The target is tRNA (guanine-N(1)-)-methyltransferase from Borreliella burgdorferi, an enzyme that methylates a guanine in transfer RNA. The site of interest on it combines a partly hydrophobic patch of helix and strand with neighbouring loops rich in charged residues.

Target sequence: MKFTVLSLFPAIIKPFFENSIMKKAINKGIVSFELVDVRDFSKDKHKRCDDLPYGGGAGMVLKAEPISFALEHVESAKKTTIFLSPSGIKYSQELAYSLSKREEIVIICGRYEGIDQRIIDLYVDFEISIGDYVLSSGEIAALVLIDSVYRLLDGVINPNSLLEESFGVKNGLLEYPHYTRPYDFKGIKVPEVLLSGHHANIKNWRLVKAREKTKKNRYDLYLKYLEIIGEDNGFDKKN

The starting design is a minibinder of 64 residues: MPGAERHGDDWVPIDADDFDVAALKEAIRRGLPILPVPSSGSEESKDKLAAFKALRRELERELR

Backbone model:
Amino acid sequence: MKFTVLSLFPAIIKPFFENSIMKKAINKGIVSFELVDVRDFSKDKHKRCDDLPYGGGAGMVLKAEPISFALEHVESAKKTTIFLSPSGIKYSQELAYSLSKREEIVIICGRYEGIDQRIIDLYVDFEISIGDYVLSSGEIAALVLIDSVYRLLDGVINPNSLLEESFGVKNGLLEYPHYTRPYDFKGIKVPEVLLSGHHANIKNWRLVKAREKTKKNRYDLYLKYLEIIGEDNGFDKKN
Amino acid sequence: MPGAERHGDDWVPIDADDFDVAALKEAIRRGLPILPVPSSGSEESKDKLAAFKALRRELERELR
């Protein structure tokens, strides 16, 4: 899978592709990347890519023309083109999984107060928000997108780790609590069921704990889970 | 199985190589975000993705 990243600050992105896990994925040919410096497409003498907004306001807006030239250079019309913005659709594991099935994606990193709307209208297929907060750098949001997508590709991480995570996604529950050595930590012992070797009892205990955590921390997801059980009439009984 | 891909109520994937135009129009009328899905990385599939994007933008202008 190829990640093409349009940025004013490609140096923020570059170290991520040089880390040990991502570097292994690249060496295996699972991942490739292209970092595009949008400043190289500015016709301004000083390589400026921003201007004052029409209608006034504080701050600057990323100009359409340098971005449009960068997008045309990478042939974005033939590729899935994503803009990262607080105004986008809320990111999720489901959306990450859907994106992971593509051969290529183009990611536009925002800066300043935003980007000229005509770039969104003419070039962007999908706007994504990584959450209900504002970042100083669209590059940080791009790292979240890339990290969450590339780990889903075959041969990047242990398949068993994806199966456990996919089970959580299938029922929409938060992950069950984990324990490791030592048996006793500050007077708190590992639940005896996890030491029993009885895999059916462990699975049932993990489901109970996942339901409890979801009900406590994400009541909205708990309600969706109750709908799934009603439609599937005991989805876990199939396993 | 009807509705098997309906987990994403906030958005819809549409196959850019093989899609129902009526389904595309309905998604646009409802204001649903559309994620185009290419069938492959081939040059033909890339050209079909570009054609899908052009049709979608034309329909968005007509259905406003």

All structures and outcomes here, including the effect of each sequence change, come from computational prediction rather than measurement.

The binder meets the site with two surfaces. On its strands, His7 rests against target Glu94, while Trp11, Pro33 and Leu35 gather around target Phe126. Its second helix, from Glu43 to Arg57, presents mostly charged side chains to the target loops bearing Lys78 and Asp125. Every mutation below is in the binder, and each mutant is built from, and compared with, the best design so far.

We begin with Ile34Tyr+Pro36Tyr, in the third strand. Ile34 only grazes target Asp125 and Phe126, while Pro36 lies against target Asp125 and makes a backbone hydrogen bond to target Arg102. With this pair, the predicted association with the target deteriorates sharply. No reliable bound arrangement emerges. Two large rings may crowd a closely fitted strand, though we cannot separate their effects.

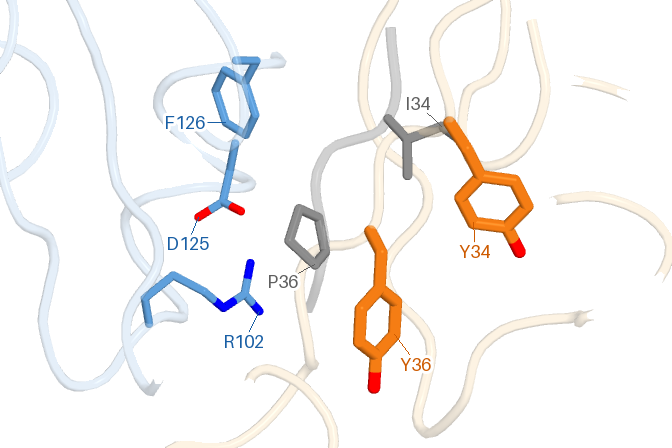
Ile34Tyr+Pro36Tyr is shown near target Arg102, Asp125 and Phe126, with old side chains in gray, new ones in orange and target residues in blue. Dashes in these pictures mark polar contacts in a single prediction; a bond that most other predictions lack is treated as absent in the text.

In Lys25Ala+Val37Ile, Lys25 of the first helix has no consistent target contact, and Val37 of the third strand just reaches target Arg102. The computed verdict is essentially unchanged binding, so we keep the starting design. The longer Ile37 settles against target Arg102, and binder Ala4 gains a backbone hydrogen bond to target Glu94. Losses elsewhere, including the salt bridge from binder Glu43 to target Lys78, may offset these gains.

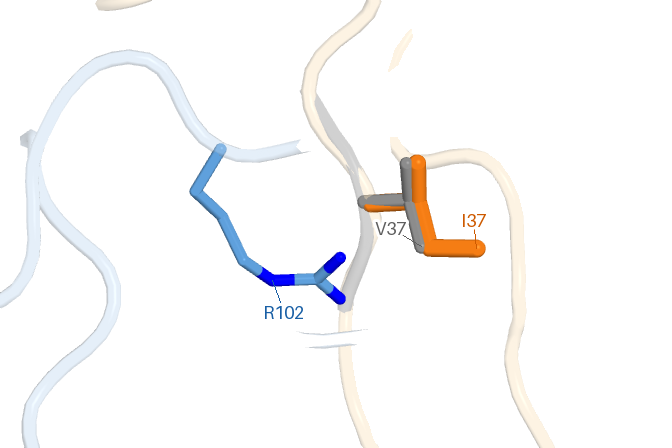
Val37Ile is shown beside target Arg102.

Next comes His7Arg+Lys48Arg. His7, in the first strand, leans on target Glu94, whereas Lys48, in the second helix, has no regular partner on the target. When you put these mutations into the binder, predicted affinity roughly holds, and neither is retained. Arg7 hardly meets target Glu94, a reminder that opposite charges need not form a salt bridge just because they are near each other.

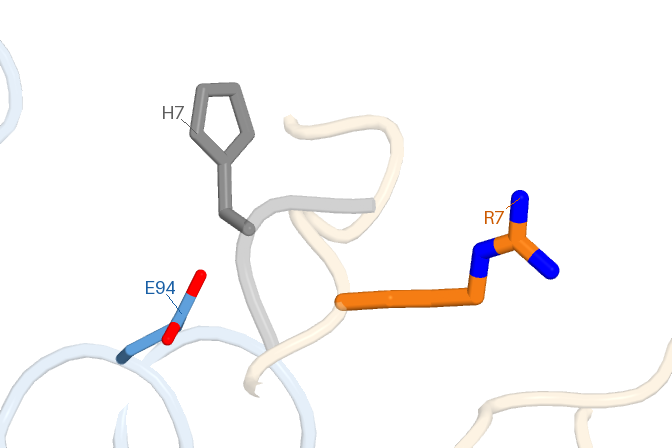
His7Arg is shown beside target Glu94.

Pro33Gly removes a third-strand ring that sits against target Phe126. As far as modelled binding goes, the mutation is slightly beneficial, and this becomes the best design so far. Gly33 only brushes target Ile89 and Phe126, but binder Trp11 now reaches that same isoleucine. Perhaps the smaller, more flexible residue lets the tryptophan seat itself more fully.

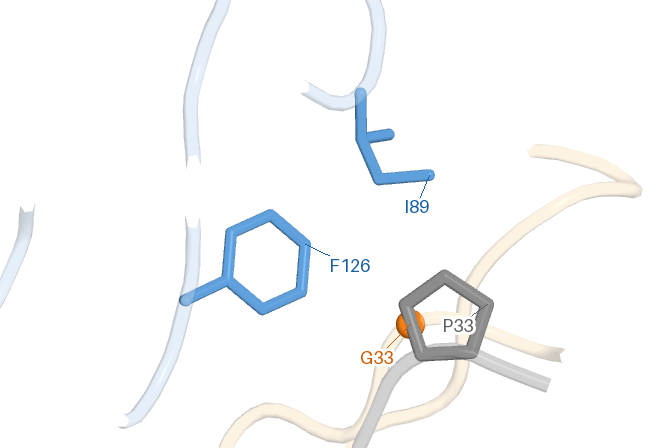
Pro33Gly is shown with target Ile89 and Phe126.

Glu5Tyr replaces a first-strand residue that makes no lasting contact with the target. Once the binder is modified this way, its expected affinity holds about steady, and Glu5 stays. Tyr5 lies against target Gln93, Glu94, Tyr97, Gly168 and Val169, while binder Asp10 loses touch with target Ile89. The contacts do not explain why the broader footprint brings no gain.

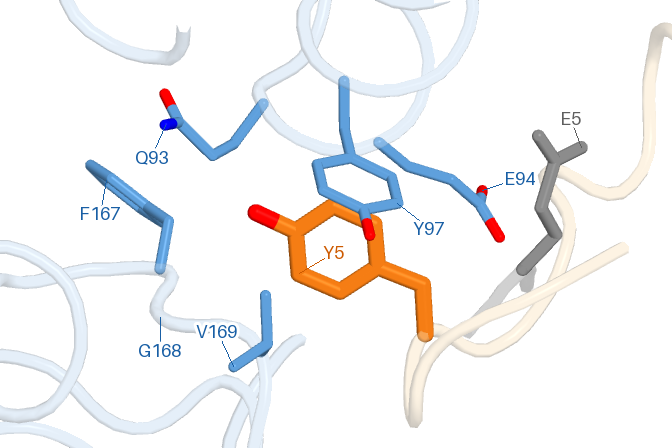
Glu5Tyr is shown near target Gln93, Glu94, Tyr97 and Val169, with the old binder superimposed on the new pose.

Now consider Leu35Tyr+Pro36Asn+Val37Trp+Lys53Trp. In the third strand, Leu35 nestles among target Leu99, Arg102 and Phe126, Pro36 hydrogen-bonds through its backbone to that arginine, and Val37 skims it. In the second helix, Lys53 forms a salt bridge with target Asp125 and hydrogen bonds to the target backbone at Ser76 and Lys79. With these mutations, the modelled association seems to deteriorate severely. The binder can no longer be placed with confidence. Crowding along the strand and loss of the lysine's polar bonds are both plausible causes.

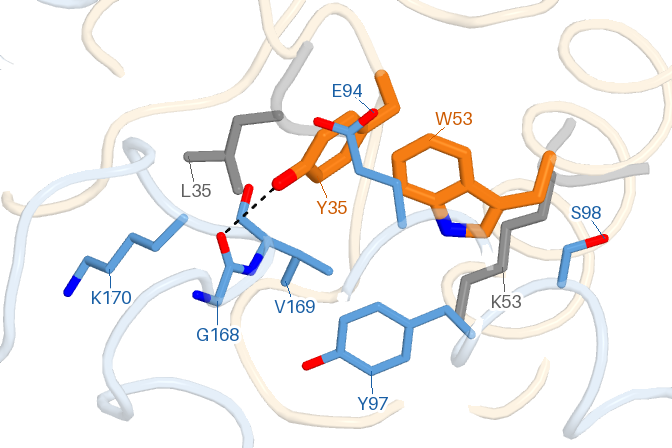
Leu35Tyr and Lys53Trp are shown with target Glu94, Tyr97, Ser98 and Val169, the old binder being overlaid on the new pose.

In Gly3Tyr+Ala4Phe+Pro13Gln+Pro38Tyr, the loop residue Pro38 rests on target Arg102, and Ala4 in the first strand grazes target Val169. Gly3 and Pro13 have no steady partners. The predicted verdict is greatly reduced binding, with no trustworthy pose to inspect. The added bulk, or altered backbone preferences after losing glycine and proline, could be responsible, but no single mutation can be blamed.

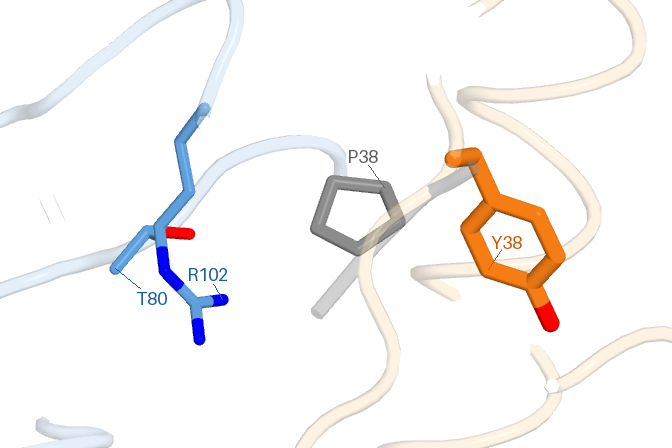
Pro38Tyr is shown with target Thr80 and Arg102.

Trp11Ile+Lys53Thr alters both binding surfaces. Trp11, in the second strand, spreads across target Ile89, Glu94, Leu95, Ser98 and Phe126, and Lys53 links target Asp125 to the nearby loop backbone. When you put this pair into the binder, computed affinity falls steeply. No convincing complex forms. Isoleucine probably cannot cover the area that an indole ring does, and threonine has neither the reach nor the charge of lysine, although their shares in the loss are unknown.

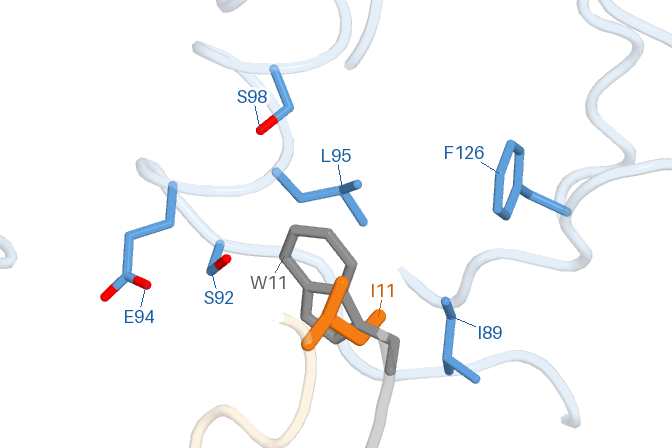
Trp11Ile is shown among target Ile89, Glu94, Leu95, Ser98 and Phe126.

Leu49Gln changes a second-helix residue that lies along target Lys78 and Lys79. As far as predicted binding goes, it is detrimental. Gln49 still touches both lysines and even adds a hydrogen bond to target Thr80. Lysine has a long nonpolar stem, which leucine may suit better, and the new bond may not repay the cost of stripping water from an amide.

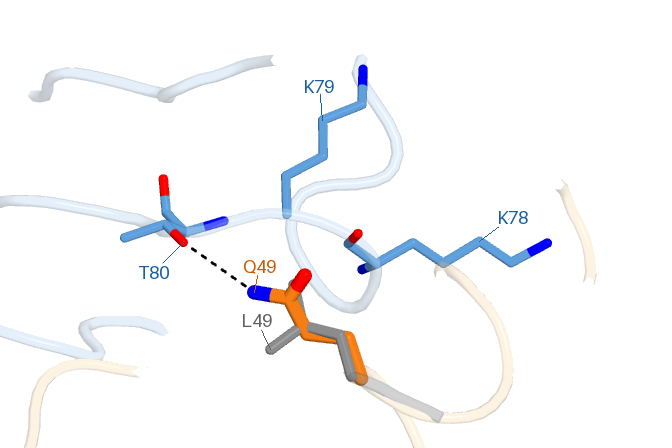
Leu49Gln is shown with target Lys78, Lys79 and Thr80.

Lys53Tyr exchanges only the helical lysine that bonds to target Asp125 and to the backbone of target Ser76 and Lys79. Through this one mutation, the binder's expected affinity falls dramatically. Its position on the target becomes uncertain. A lysine ammonium group can donate several hydrogen bonds while balancing an acid, which tyrosine cannot do. Losing that network could likewise have hurt the earlier mutants carrying tryptophan or threonine here.

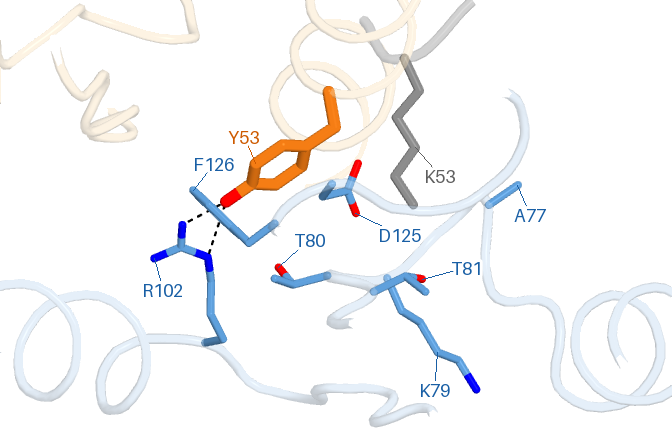
Lys53Tyr is shown with target Ala77, Lys79, Thr80 and Asp125.

The best design so far still carries only Pro33Gly, and to it we add Pro13Thr+Ala22Asp. Neither Pro13, in the second strand, nor Ala22, in the first helix, consistently touches the target. With this pair, the predicted association improves, and both mutations are carried forward. Thr13 lightly meets target Ser98, Asp22 has no partner, and binder His7 gains packing and a hydrogen bond with target Glu94. Threonine suits a strand better than proline does and may help position the sheet, but neither mutation is tested alone.

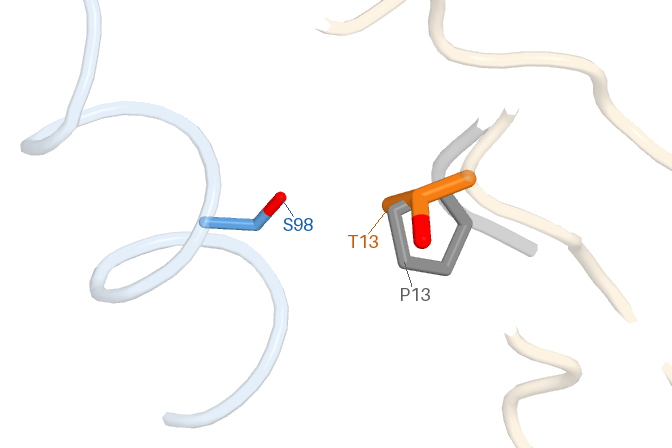
Pro13Thr is shown beside target Ser98.

Ala4Val+Asp18Asn+Val21Glu+Glu58Arg involves the first strand, a loop and both helices, at positions that currently lack stable target contacts. The modelled verdict is much the same binding, and the set is left behind. The new residues do not engage the target either, which probably explains the tolerance.

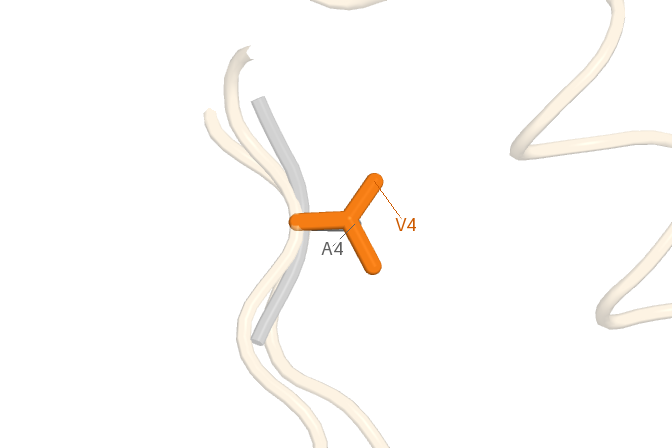
Ala4Val is shown, with no target residue near enough to draw.

In Pro2Ser+Asp20Ser+Gly33Pro+Lys46Arg, the loop residues Pro2 and Asp20 have no regular target contact. Gly33 skims target Ile89 and Phe126, and Lys46, in the second helix, lies against target Lys78. When you put this set into the binder, predicted affinity falls. Pro33 presses on target Ile89 and Phe126, and Arg46 forms a salt bridge with target Glu104. However, binder Trp11 loses target Ser98, and binder Arg57 loses target Leu122. The local gains may come at the price of a poorer overall fit.

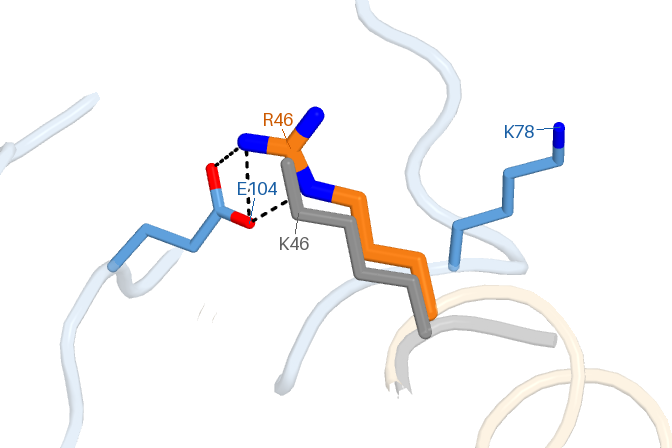
Lys46Arg is shown with target Lys78 and Glu104.

Lys46His changes just that helical neighbour of target Lys78. As far as computed binding goes, the mutation is detrimental. His46 still touches target Lys78, but binder Asp47 loses its salt bridge to that residue, and binder Trp11 parts from target Ile89. The shorter, mostly neutral ring may disturb the arrangement of charges around it.

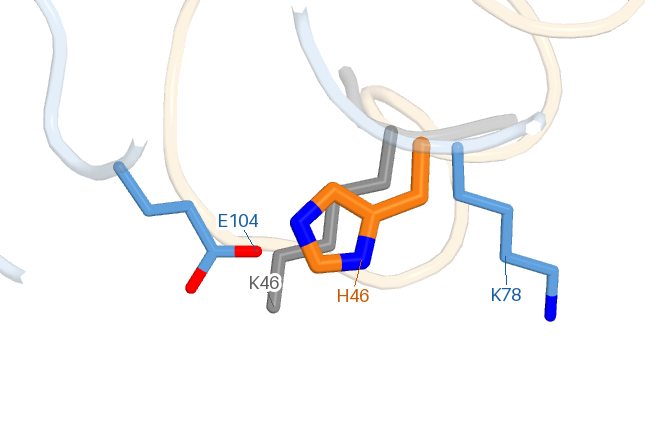
Lys46His is shown with target Lys78 and Glu104.

Now take His7Tyr+Arg30Glu+Gly33Pro+Lys46Arg. His7 hydrogen-bonds to target Glu94, Arg30 in the first helix has no steady contact, Gly33 brushes target Ile89 and Phe126, and Lys46 rests on target Lys78. With the binder so modified, its predicted affinity falls slightly. Tyr7 bonds to target Ser98 instead, and Pro33 meets target Phe126. Arg46 pairs with target Glu104 but also approaches the like charge of target Lys79. Once more, binder Trp11 and Arg57 lose packing against target Ser98 and Leu122, respectively. This recurrence casts suspicion on the shared Gly33Pro+Lys46Arg, consistent with the small advantage of glycine seen earlier.

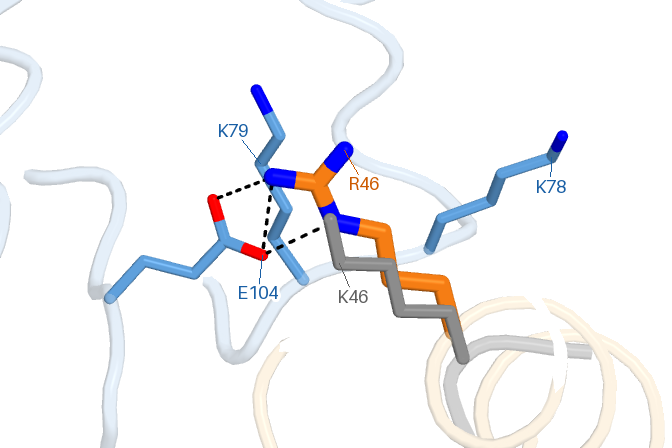
Lys46Arg is shown with target Lys78, Lys79 and Glu104.

Asp17Glu+Asp18Asn+Arg30Ser+Ser39Arg changes three loop residues and Arg30 of the first helix, none in lasting contact with the target. With these mutations, the modelled association seems to improve slightly, and all are kept. The new side chains find no steady partners, although binder Val37 now rests against target Arg102. The effect may be indirect, and the contacts do not identify its source.

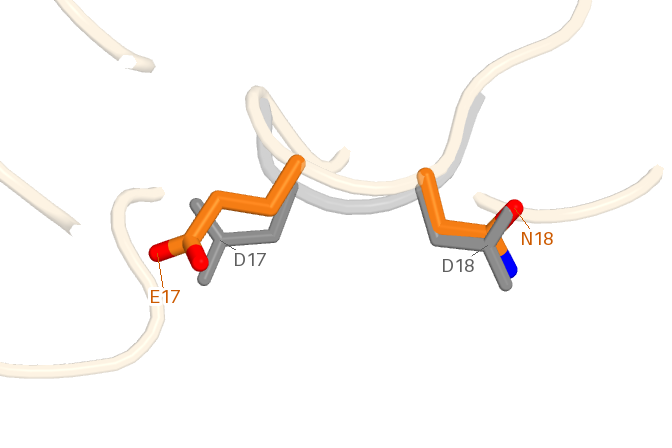
Asp17Glu and Asp18Asn are shown, with no target residue close enough to appear.

The best design overall is therefore Pro13Thr+Asp17Glu+Asp18Asn+Ala22Asp+Arg30Ser+Pro33Gly+Ser39Arg. It is predicted to bind far better than the starting design, although confidence in its modelled interface is only moderate.

Final sequence: MPGAERHGDDWVTIDAENFDVDALKEAIRSGLGILPVPRSGSEESKDKLAAFKALRRELERELR

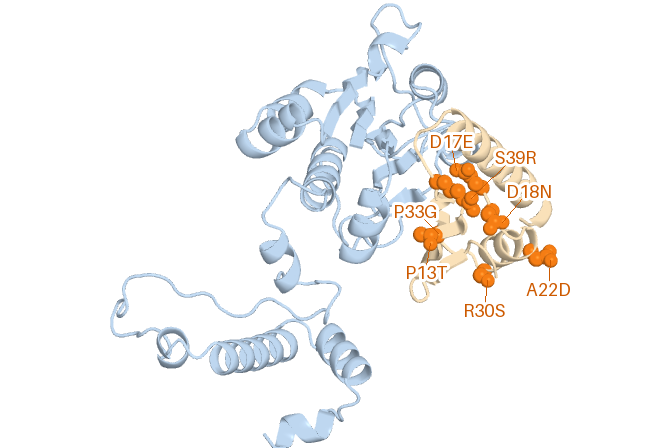
The whole final complex is shown with the target in pale blue, the binder in pale orange and the side chains that differ from the start as orange spheres.

What does this target want from a binder? On the strands, the predictions favor keeping broad hydrophobic coverage around target Phe126, supplied by binder Trp11 and Leu35, and compact prolines at binder positions 36 and 38 beside target Arg102. These residues are only changed in combinations, so their individual importance is inferred. Binder His7 adds a hydrogen bond to target Glu94, but appears more replaceable.

On the binder's second helix, the clearest predicted preference is for Lys53, whose long, charged side chain joins target Asp125 to the loop backbone. Beside target Lys78, binder position 49 favors nonpolar leucine over glutamine, and position 46 favors lysine over histidine. Binder Glu43 and Asp47 pair with target Lys78, and binder Arg56 and Arg57 bond to the target around Asp125, though none of these is tested by mutation.

The predictions argue against crowding the third strand and its adjoining loop with aromatic rings, and against treating an extra hydrogen bond or salt bridge as a gain in itself. They favor preserving the central contacts while adjusting their surroundings, as with glycine at binder position 33 and the Pro13Thr+Ala22Asp pair.